Mutating a nanobody against Gp230

Target, Gp230: MLRIVDEMNNEGTLIIKDEGNKLKFKIEEHNTGEEKTIKLGLKKLKKLYRSIDKYVNYDEIKRDDKDGCSYVLEKNKKFLEVELCVVNYGFVIGELTDSGRQDNWVVITVEDEEMEDILKELERKINELEGDTNEK

Starting nanobody, numbered sequentially along the chain: EVQLQESGGGLVQAGGSLRLSCAASGRTSSIFFMGWFRQAPGKEREFVAEIHWRHGGTYYADSVKGRFTISRDNAKNTVYLQMNSLKPEDTAVYYCAAKDIYNPSYSYWGQGTQVTVSS

Modelled complex:
Amino acid sequence: MLRIVDEMNNEGTLIIKDEGNKLKFKIEEHNTGEEKTIKLGLKKLKKLYRSIDKYVNYDEIKRDDKDGCSYVLEKNKKFLEVELCVVNYGFVIGELTDSGRQDNWVVITVEDEEMEDILKELERKINELEGDTNEK
Amino acid sequence: EVQLQESGGGLVQAGGSLRLSCAASGRTSSIFFMGWFRQAPGKEREFVAEIHWRHGGTYYADSVKGRFTISRDNAKNTVYLQMNSLKPEDTAVYYCAAKDIYNPSYSYWGQGTQVTVSS
């Protein structure tokens, strides 16, 4: 389980936890008591990992602040979005309307060291799931 | 606080085109979405279009899809609404709106600009 606390921009906690063949992402917003969750399997975990890794490991000089640094993953009328081209990285979990519009989200910001911890956790789970798949 | 200023409204013949602009100022670093709404006399304000400020994804009401295009210029903190194939039914006051990343509701609104489409 990985636990990250945002005390700066929108007081809250990001929790990343094993759930079978998936990772569960939860953001708890402290001031409102709101929380949102999304579970991601191997395919979406790999997409999330690659999206973050591209910017964290390329240093700031390679960041593209156009359309290439805000990534959205959708599942079951929920979304997880990562904001990478700002001073603080952002994680957003929310809901999709029937028309597919983003709504009812919570957000936390993370710093460089915390983003590295998230990458390690994603890599750990991806390796676990790919190892299981290969053994079958 | 975010301030929004619309421009580009006016009178246009049916079948014509018009482009609206909305400039944002103030605390613009937290803007997550910008959008356009409209209100005809005696009707409720309705959603027209929105753009995700960070990744550029766009969403449209069914009544305008294929005719209207929302776009952005992040360097100028400006969103545009290109309105083509205008109909008398498009006559309304058009409002620019914004929501920040910390609040999922549109909470910043412009004063509105009148669009009138004549037969």

All structures here are models, so every effect on binding is a prediction rather than a measurement.

1. The first trial pairs G56L in CDR2 with I101L in CDR3. G56 only grazes target D67, while I101 rests against target V92 and V107 and hydrogen-bonds through its backbone to W105. The prediction is that binding is sharply down, and the complex cannot be modeled reliably. Leucine may crowd the glycine site or fit the hydrophobic patch less well than isoleucine, but the two effects cannot be separated.

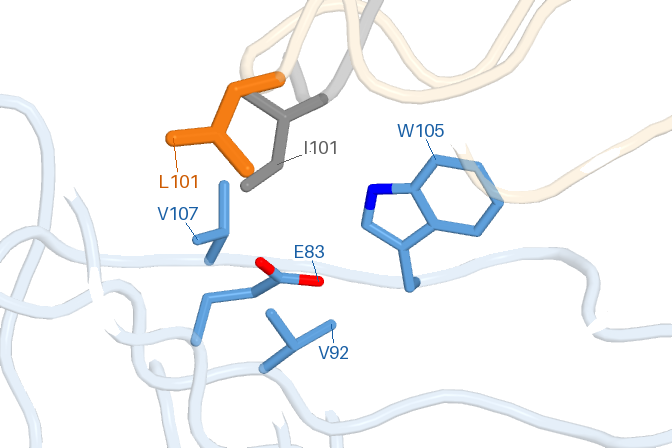
I101L near target E83, V92, W105 and V107, with the old side chain gray, the new one orange and target residues blue. Dashes in these pictures mark polar contacts in a single prediction; the text counts only contacts that most of the models share.

2. H55N and Y59F both lie in CDR2. H55 brushes target D67, S70, V72, E81 and Q102, and Y59 lies against target G100 and R101. Carrying both, the nanobody is predicted to interact more strongly than the starting design, and becomes the best design so far. N55 skims only S70 and V72, and F59 keeps the tyrosine's partners, suggesting that the hydroxyl is dispensable. The contacts explain little of the gain, and neither mutation can claim it alone.

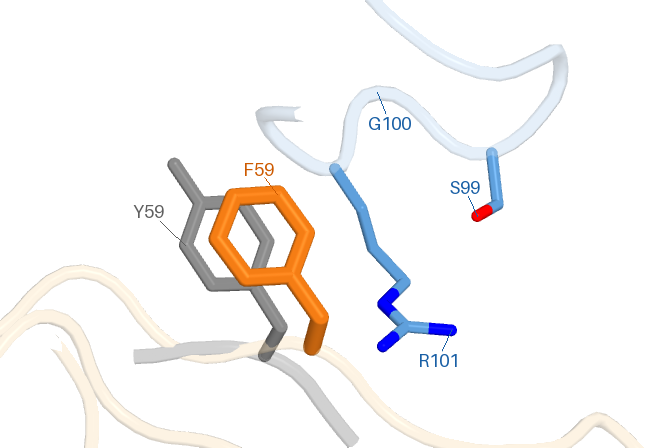
Y59F beside target S99, G100 and R101.

3. F33D changes a CDR1 ring that sits against target Q102 and W105. This variant is expected to bind far more loosely than the best design so far. D33 hardly reaches either residue, although the neighboring binder F32 picks up target V92. A short, charged side chain probably cannot replace the broad face that phenylalanine offers the tryptophan.

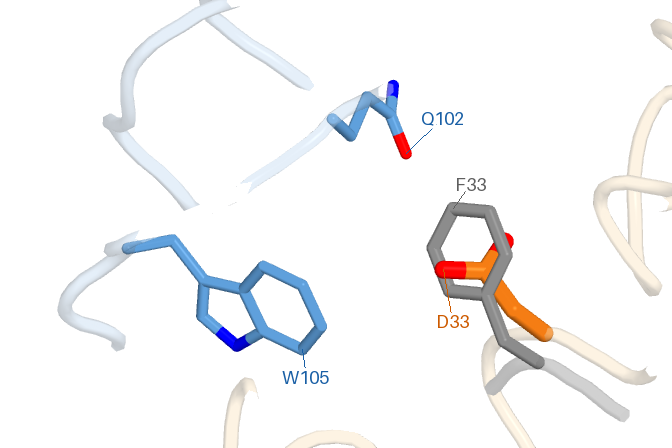
F33D with target Q102 and W105.

4. E50Q and R54G remove opposite charges from CDR2, where E50 forms a salt bridge with target R101 and R54 forms one with target E83. Predicted binding falls steeply, and no dependable arrangement of the complex emerges. Glutamine keeps roughly the shape of glutamate without its charge, and glycine leaves no side chain at all. Losing the ion pairs is a likely cause, though their shares are unknown.

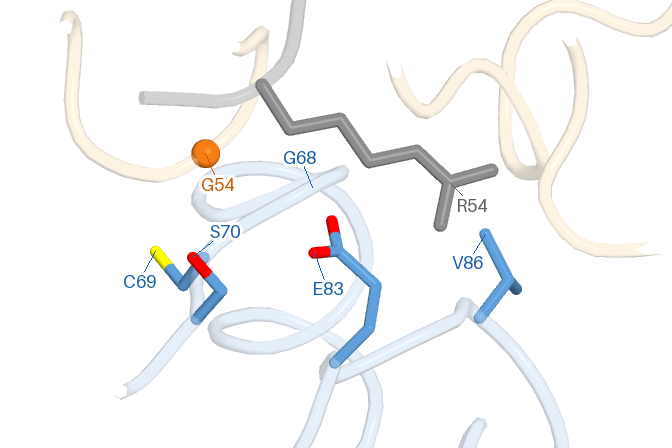
R54G amid target G68, C69, S70, E83 and V86.

5. K99A trims a CDR3 lysine that leans on target W105 and sits close to the like charge of target R101. The modeled interaction about matches that of the best design so far, which is kept. A99 still touches W105, the charge conflict is gone, and binder F32 gains target V92. Perhaps the lysine's longer reach and its repulsion roughly cancel, or neither matters much.

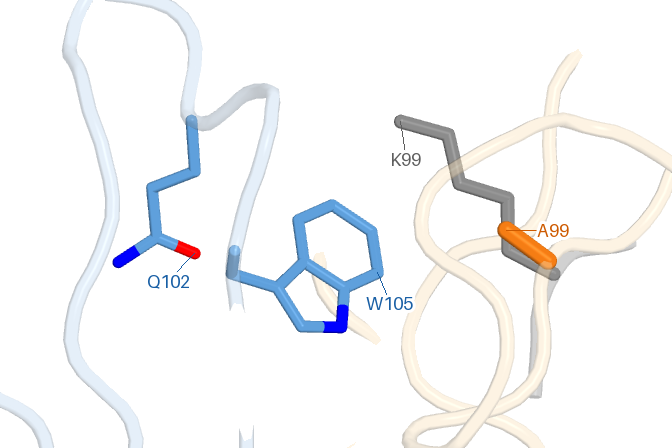
K99A next to target Q102 and W105.

6. F33K and F59M replace the binder rings that meet target Q102 and W105, and target G100 and R101, respectively. The nanobody is predicted to bind much more loosely, with no trustworthy placement on the target. Both new side chains are flexible and lack a flat face, and the lysine adds positive charge in the vicinity of R101. Either mutation could be responsible.

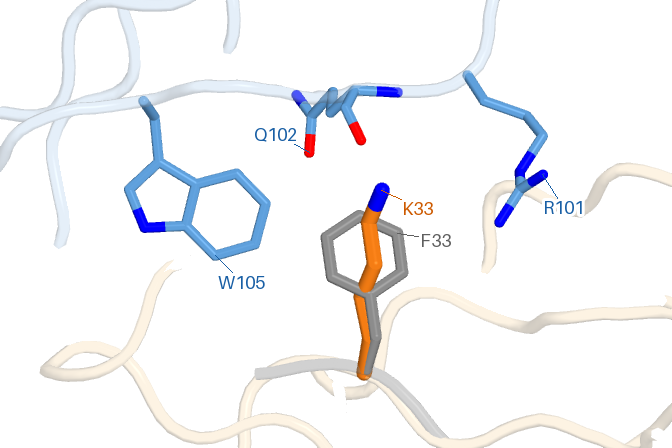
F33K, laid onto the earlier design's pose, with target R101, Q102 and W105.

7. P104N replaces a CDR3 proline that rests on target W105. Here the prediction is that binding is down. The new asparagine touches the target's own N104 and hydrogen-bonds to the backbone of that residue and W105, while binder F32 gains target V92. Added hydrogen bonds need not pay for themselves: proline's compact ring may both suit the tryptophan and hold CDR3 in shape.

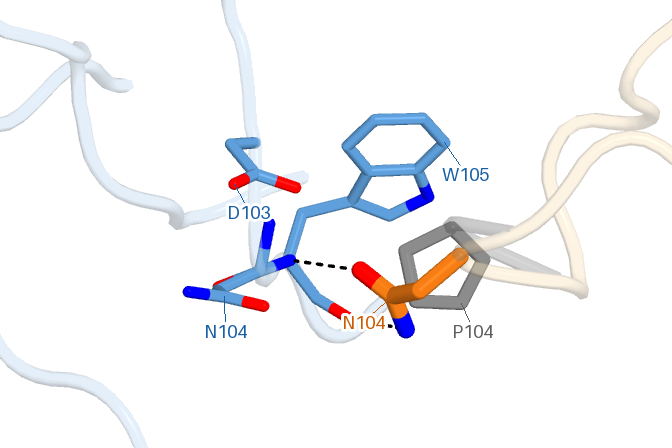
P104N beside target D103, N104 and W105.

8. P104I puts a branched hydrocarbon in place of the same proline against target W105. The computed interaction is far weaker than that of the best design so far, and the binder finds no convincing position. With both a polar and a nonpolar replacement faring worse, the site probably depends on proline's shape or backbone restraint more than on hydrophobicity.

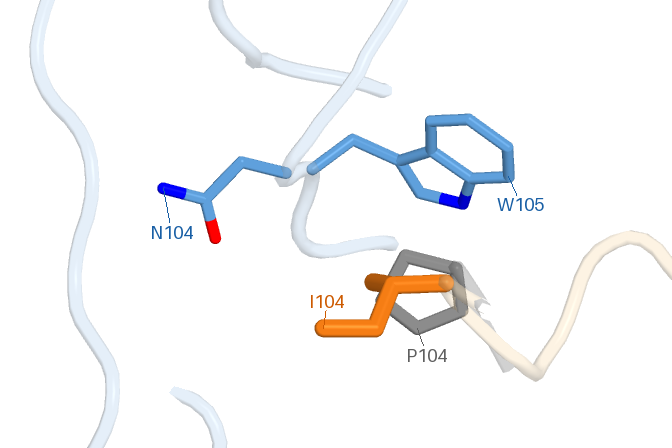
P104I with target N104 and W105.

9. R54E reverses the charge of the CDR2 arginine that lies along target E83 and forms a salt bridge with it. Much looser binding is predicted, and the model settles on no reliable complex. Glutamate would face another acid, trading attraction for repulsion. This single mutation points to a need for arginine's charge or reach, consistent with the earlier variant containing R54G.

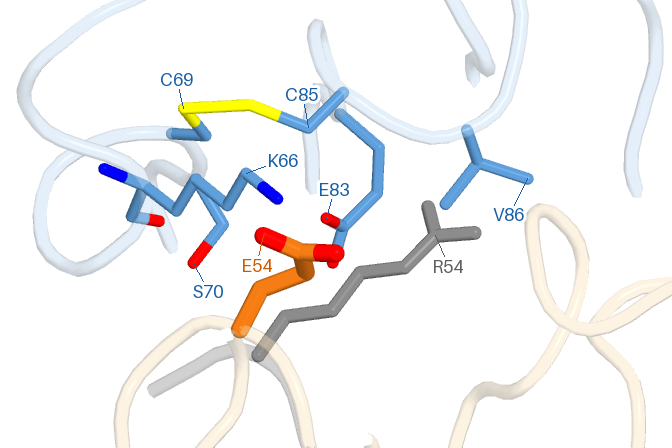
R54E among target K66, C69, S70, E83, C85 and V86.

10. E50L and F59W both change residues around target R101, which forms a salt bridge with binder E50 and, along with target G100, supports binder F59. Expected binding drops heavily, leaving the docking uncertain. Leucine cannot neutralize the arginine, and tryptophan may be too large for the space beside it, but this trial does not tell the two apart.

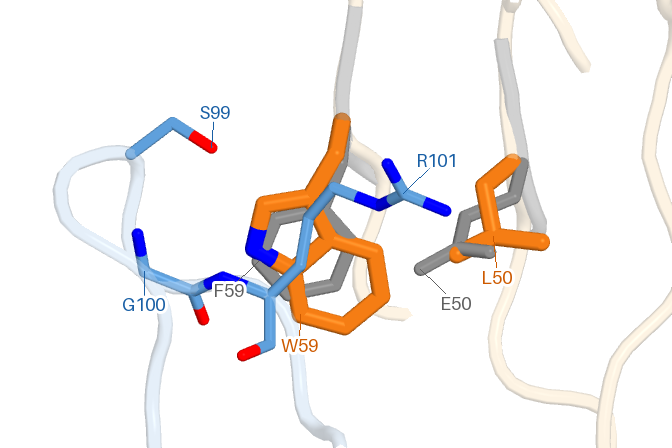
F59W and E50L, laid onto the earlier design's pose, with target S99, G100 and R101.

11. F59Y restores the original tyrosine against target G100 and R101, and K99I replaces the lysine that touches target W105 near R101. With this pair, the predicted interaction is weaker than that of the best design so far. Y59 keeps its partners, and I99 retains W105 without the charge conflict. Elsewhere, binder R54 shifts its nonpolar contact from target E83 to S70, binder I101 reaches E83, and binder Y102 hydrogen-bonds to target T109. The returning hydroxyl or the branched isoleucine could be the cost; the contacts do not settle it.

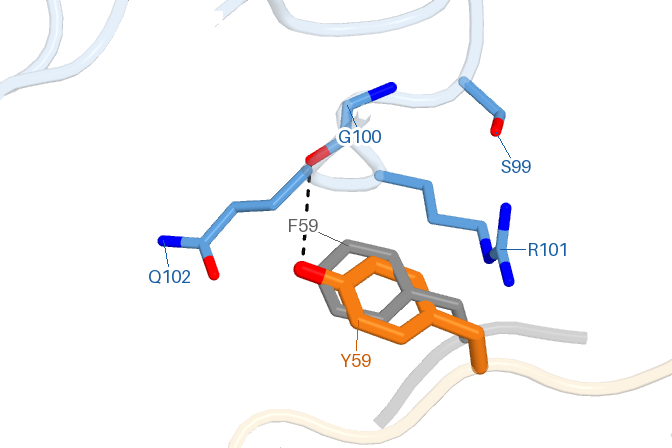
F59Y near target S99, G100, R101 and Q102.

12. K99R keeps the positive charge at the CDR3 position that touches target W105 and lies near target R101. The nanobody is predicted to bind more tightly, making this the best design so far. R99 remains against W105 and close to R101, but adds a salt bridge with target D103 and a hydrogen bond to the backbone of target Q102. Its longer, forked side chain apparently reaches partners that lysine and alanine miss, outweighing the repulsion.

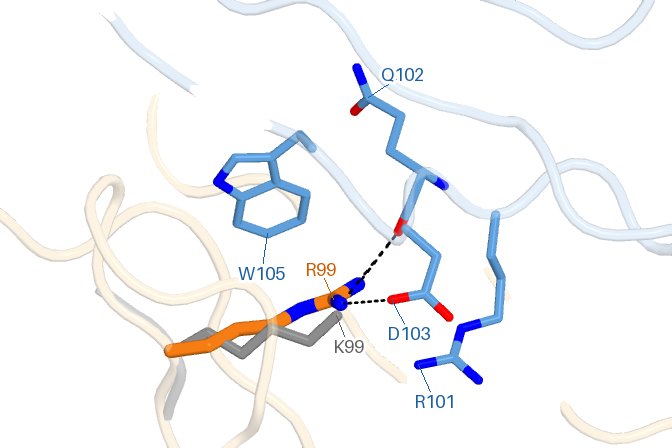
K99R with target R101, Q102, D103 and W105.

13. F33L alters the ring against target Q102 and W105, while Y106T shortens a CDR3 residue that only skims target R101. Binding is down in the prediction. L33 holds W105 but loses Q102, and T106 makes no consistent contact. Binder R99 moves away from R101 and loses its hydrogen bond to Q102, and binder P104 loses a contact with target N104. Either smaller side chain may leave this region less well supported.

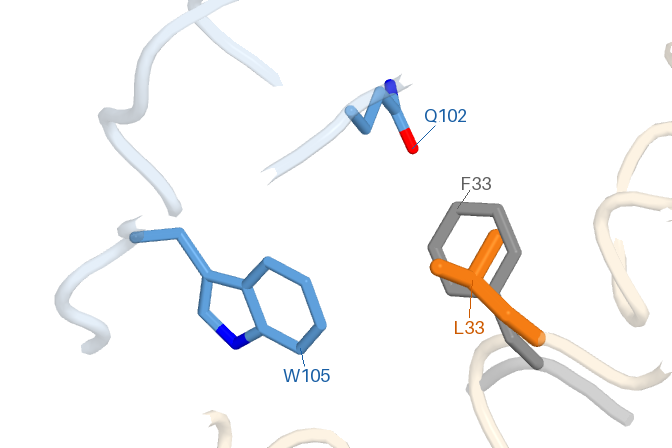
F33L next to target Q102 and W105.

14. F33H and E50G change the phenylalanine that meets target Q102 and W105 and the glutamate paired with target R101. The interaction is predicted to be far weaker than that of the best design so far, with no credible bound arrangement. Histidine offers a smaller, more polar ring, and glycine deprives R101 of its countercharge. Both are plausible liabilities, and neither is isolated.

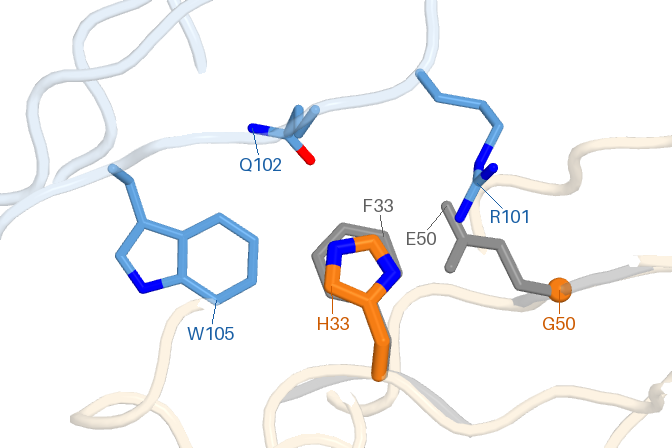
F33H and E50G, laid onto the earlier design's pose, with target R101, Q102 and W105.

15. F33Y adds a hydroxyl to the ring beside target Q102 and W105, and E50N substitutes a shorter amide for the acid that binds target R101. The model predicts far looser binding and cannot place the nanobody with confidence. Every variant lacking E50 has behaved this way, which implicates the lost salt bridge. Each also carries another mutation, however, so whether position 33 tolerates tyrosine remains open.

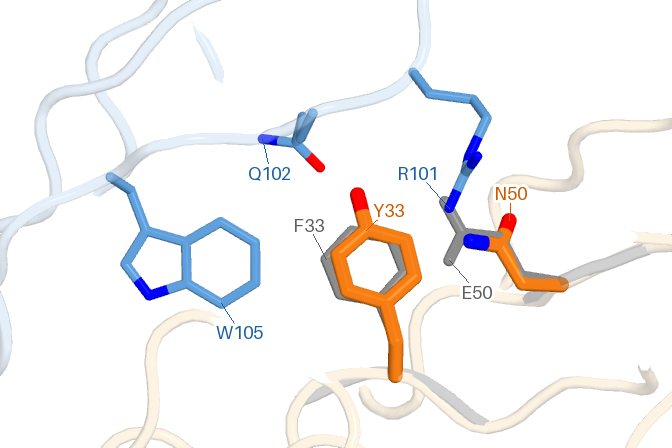
F33Y and E50N, laid onto the earlier design's pose, with target R101, Q102 and W105.

16. I101M changes the CDR3 isoleucine that now nestles against target E83, V92 and V107, with a backbone hydrogen bond to W105. The computed result is that binding is down. M101 keeps these contacts except V92, while binder R54 gains target D65 and binder N74 gains target K66. Isoleucine's branching next to the backbone probably fills this patch better, which would also fit the earlier variant containing I101L.

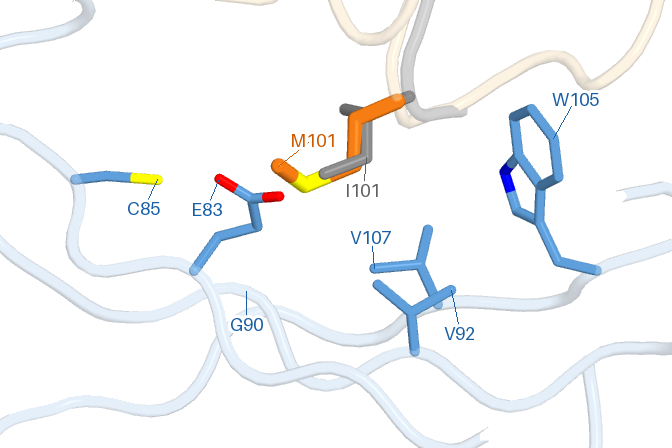
I101M among target E83, C85, G90, V92, W105 and V107.

17. F59M replaces the ring against target G100 and R101, and R99N replaces the arginine that engages target Q102, D103 and W105. Together they give a much weaker predicted interaction than the best design so far. M59 still meets G100 and R101, but N99 retains only W105, and binder R54 loses its contact with target E83. Asparagine is neutral and presumably too short to reproduce arginine's polar bonds, though the missing ring at 59 may contribute too.

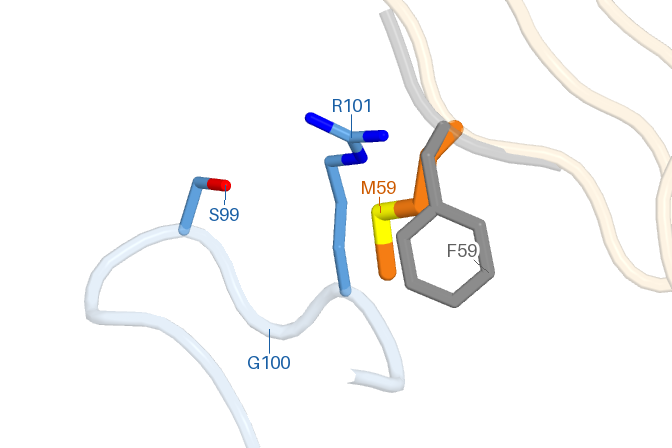
F59M beside target S99, G100 and R101.

The overall best is the design from trial 12, carrying H55N, Y59F and K99R. It is predicted to bind far better than the starting nanobody, with moderate confidence in the modeled interface.

Final sequence: EVQLQESGGGLVQAGGSLRLSCAASGRTSSIFFMGWFRQAPGKEREFVAEIHWRNGGTFYADSVKGRFTISRDNAKNTVYLQMNSLKPEDTAVYYCAARDIYNPSYSYWGQGTQVTVSS

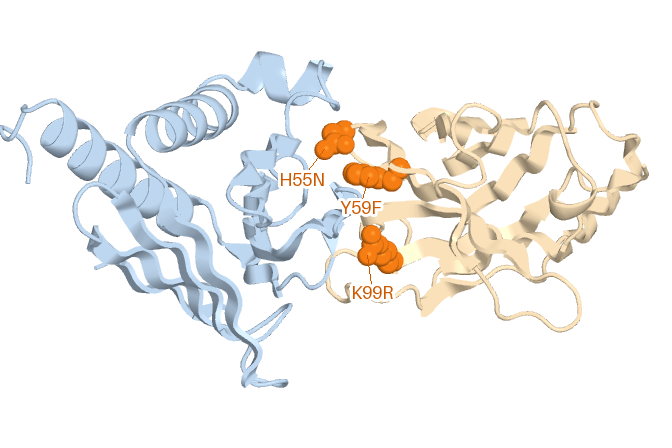
The final complex, with the target pale blue, the binder pale orange and side chains that differ from the start as orange spheres.

For Gp230, the predictions favor close nonpolar contact around target W105 and the neighboring valines. On the binder, that means phenylalanine at 33, proline at 104 and isoleucine at 101. Binder F32, F47, H52 and Y102 also contribute contacts, but go untested.

The predictions also favor well-placed charges: glutamate at 50 for target R101, arginine at 99 for target D103 and the Q102 backbone, and arginine at 54 beside target E83, although that salt bridge is absent from the final model. Phenylalanine at 59, against target G100 and R101, is favored in combination with asparagine at 55.

The changes to avoid are an acid at 33 or 54, loss of the proline at 104, methionine at 101 and, on the evidence of paired mutations only, a neutral residue at 50.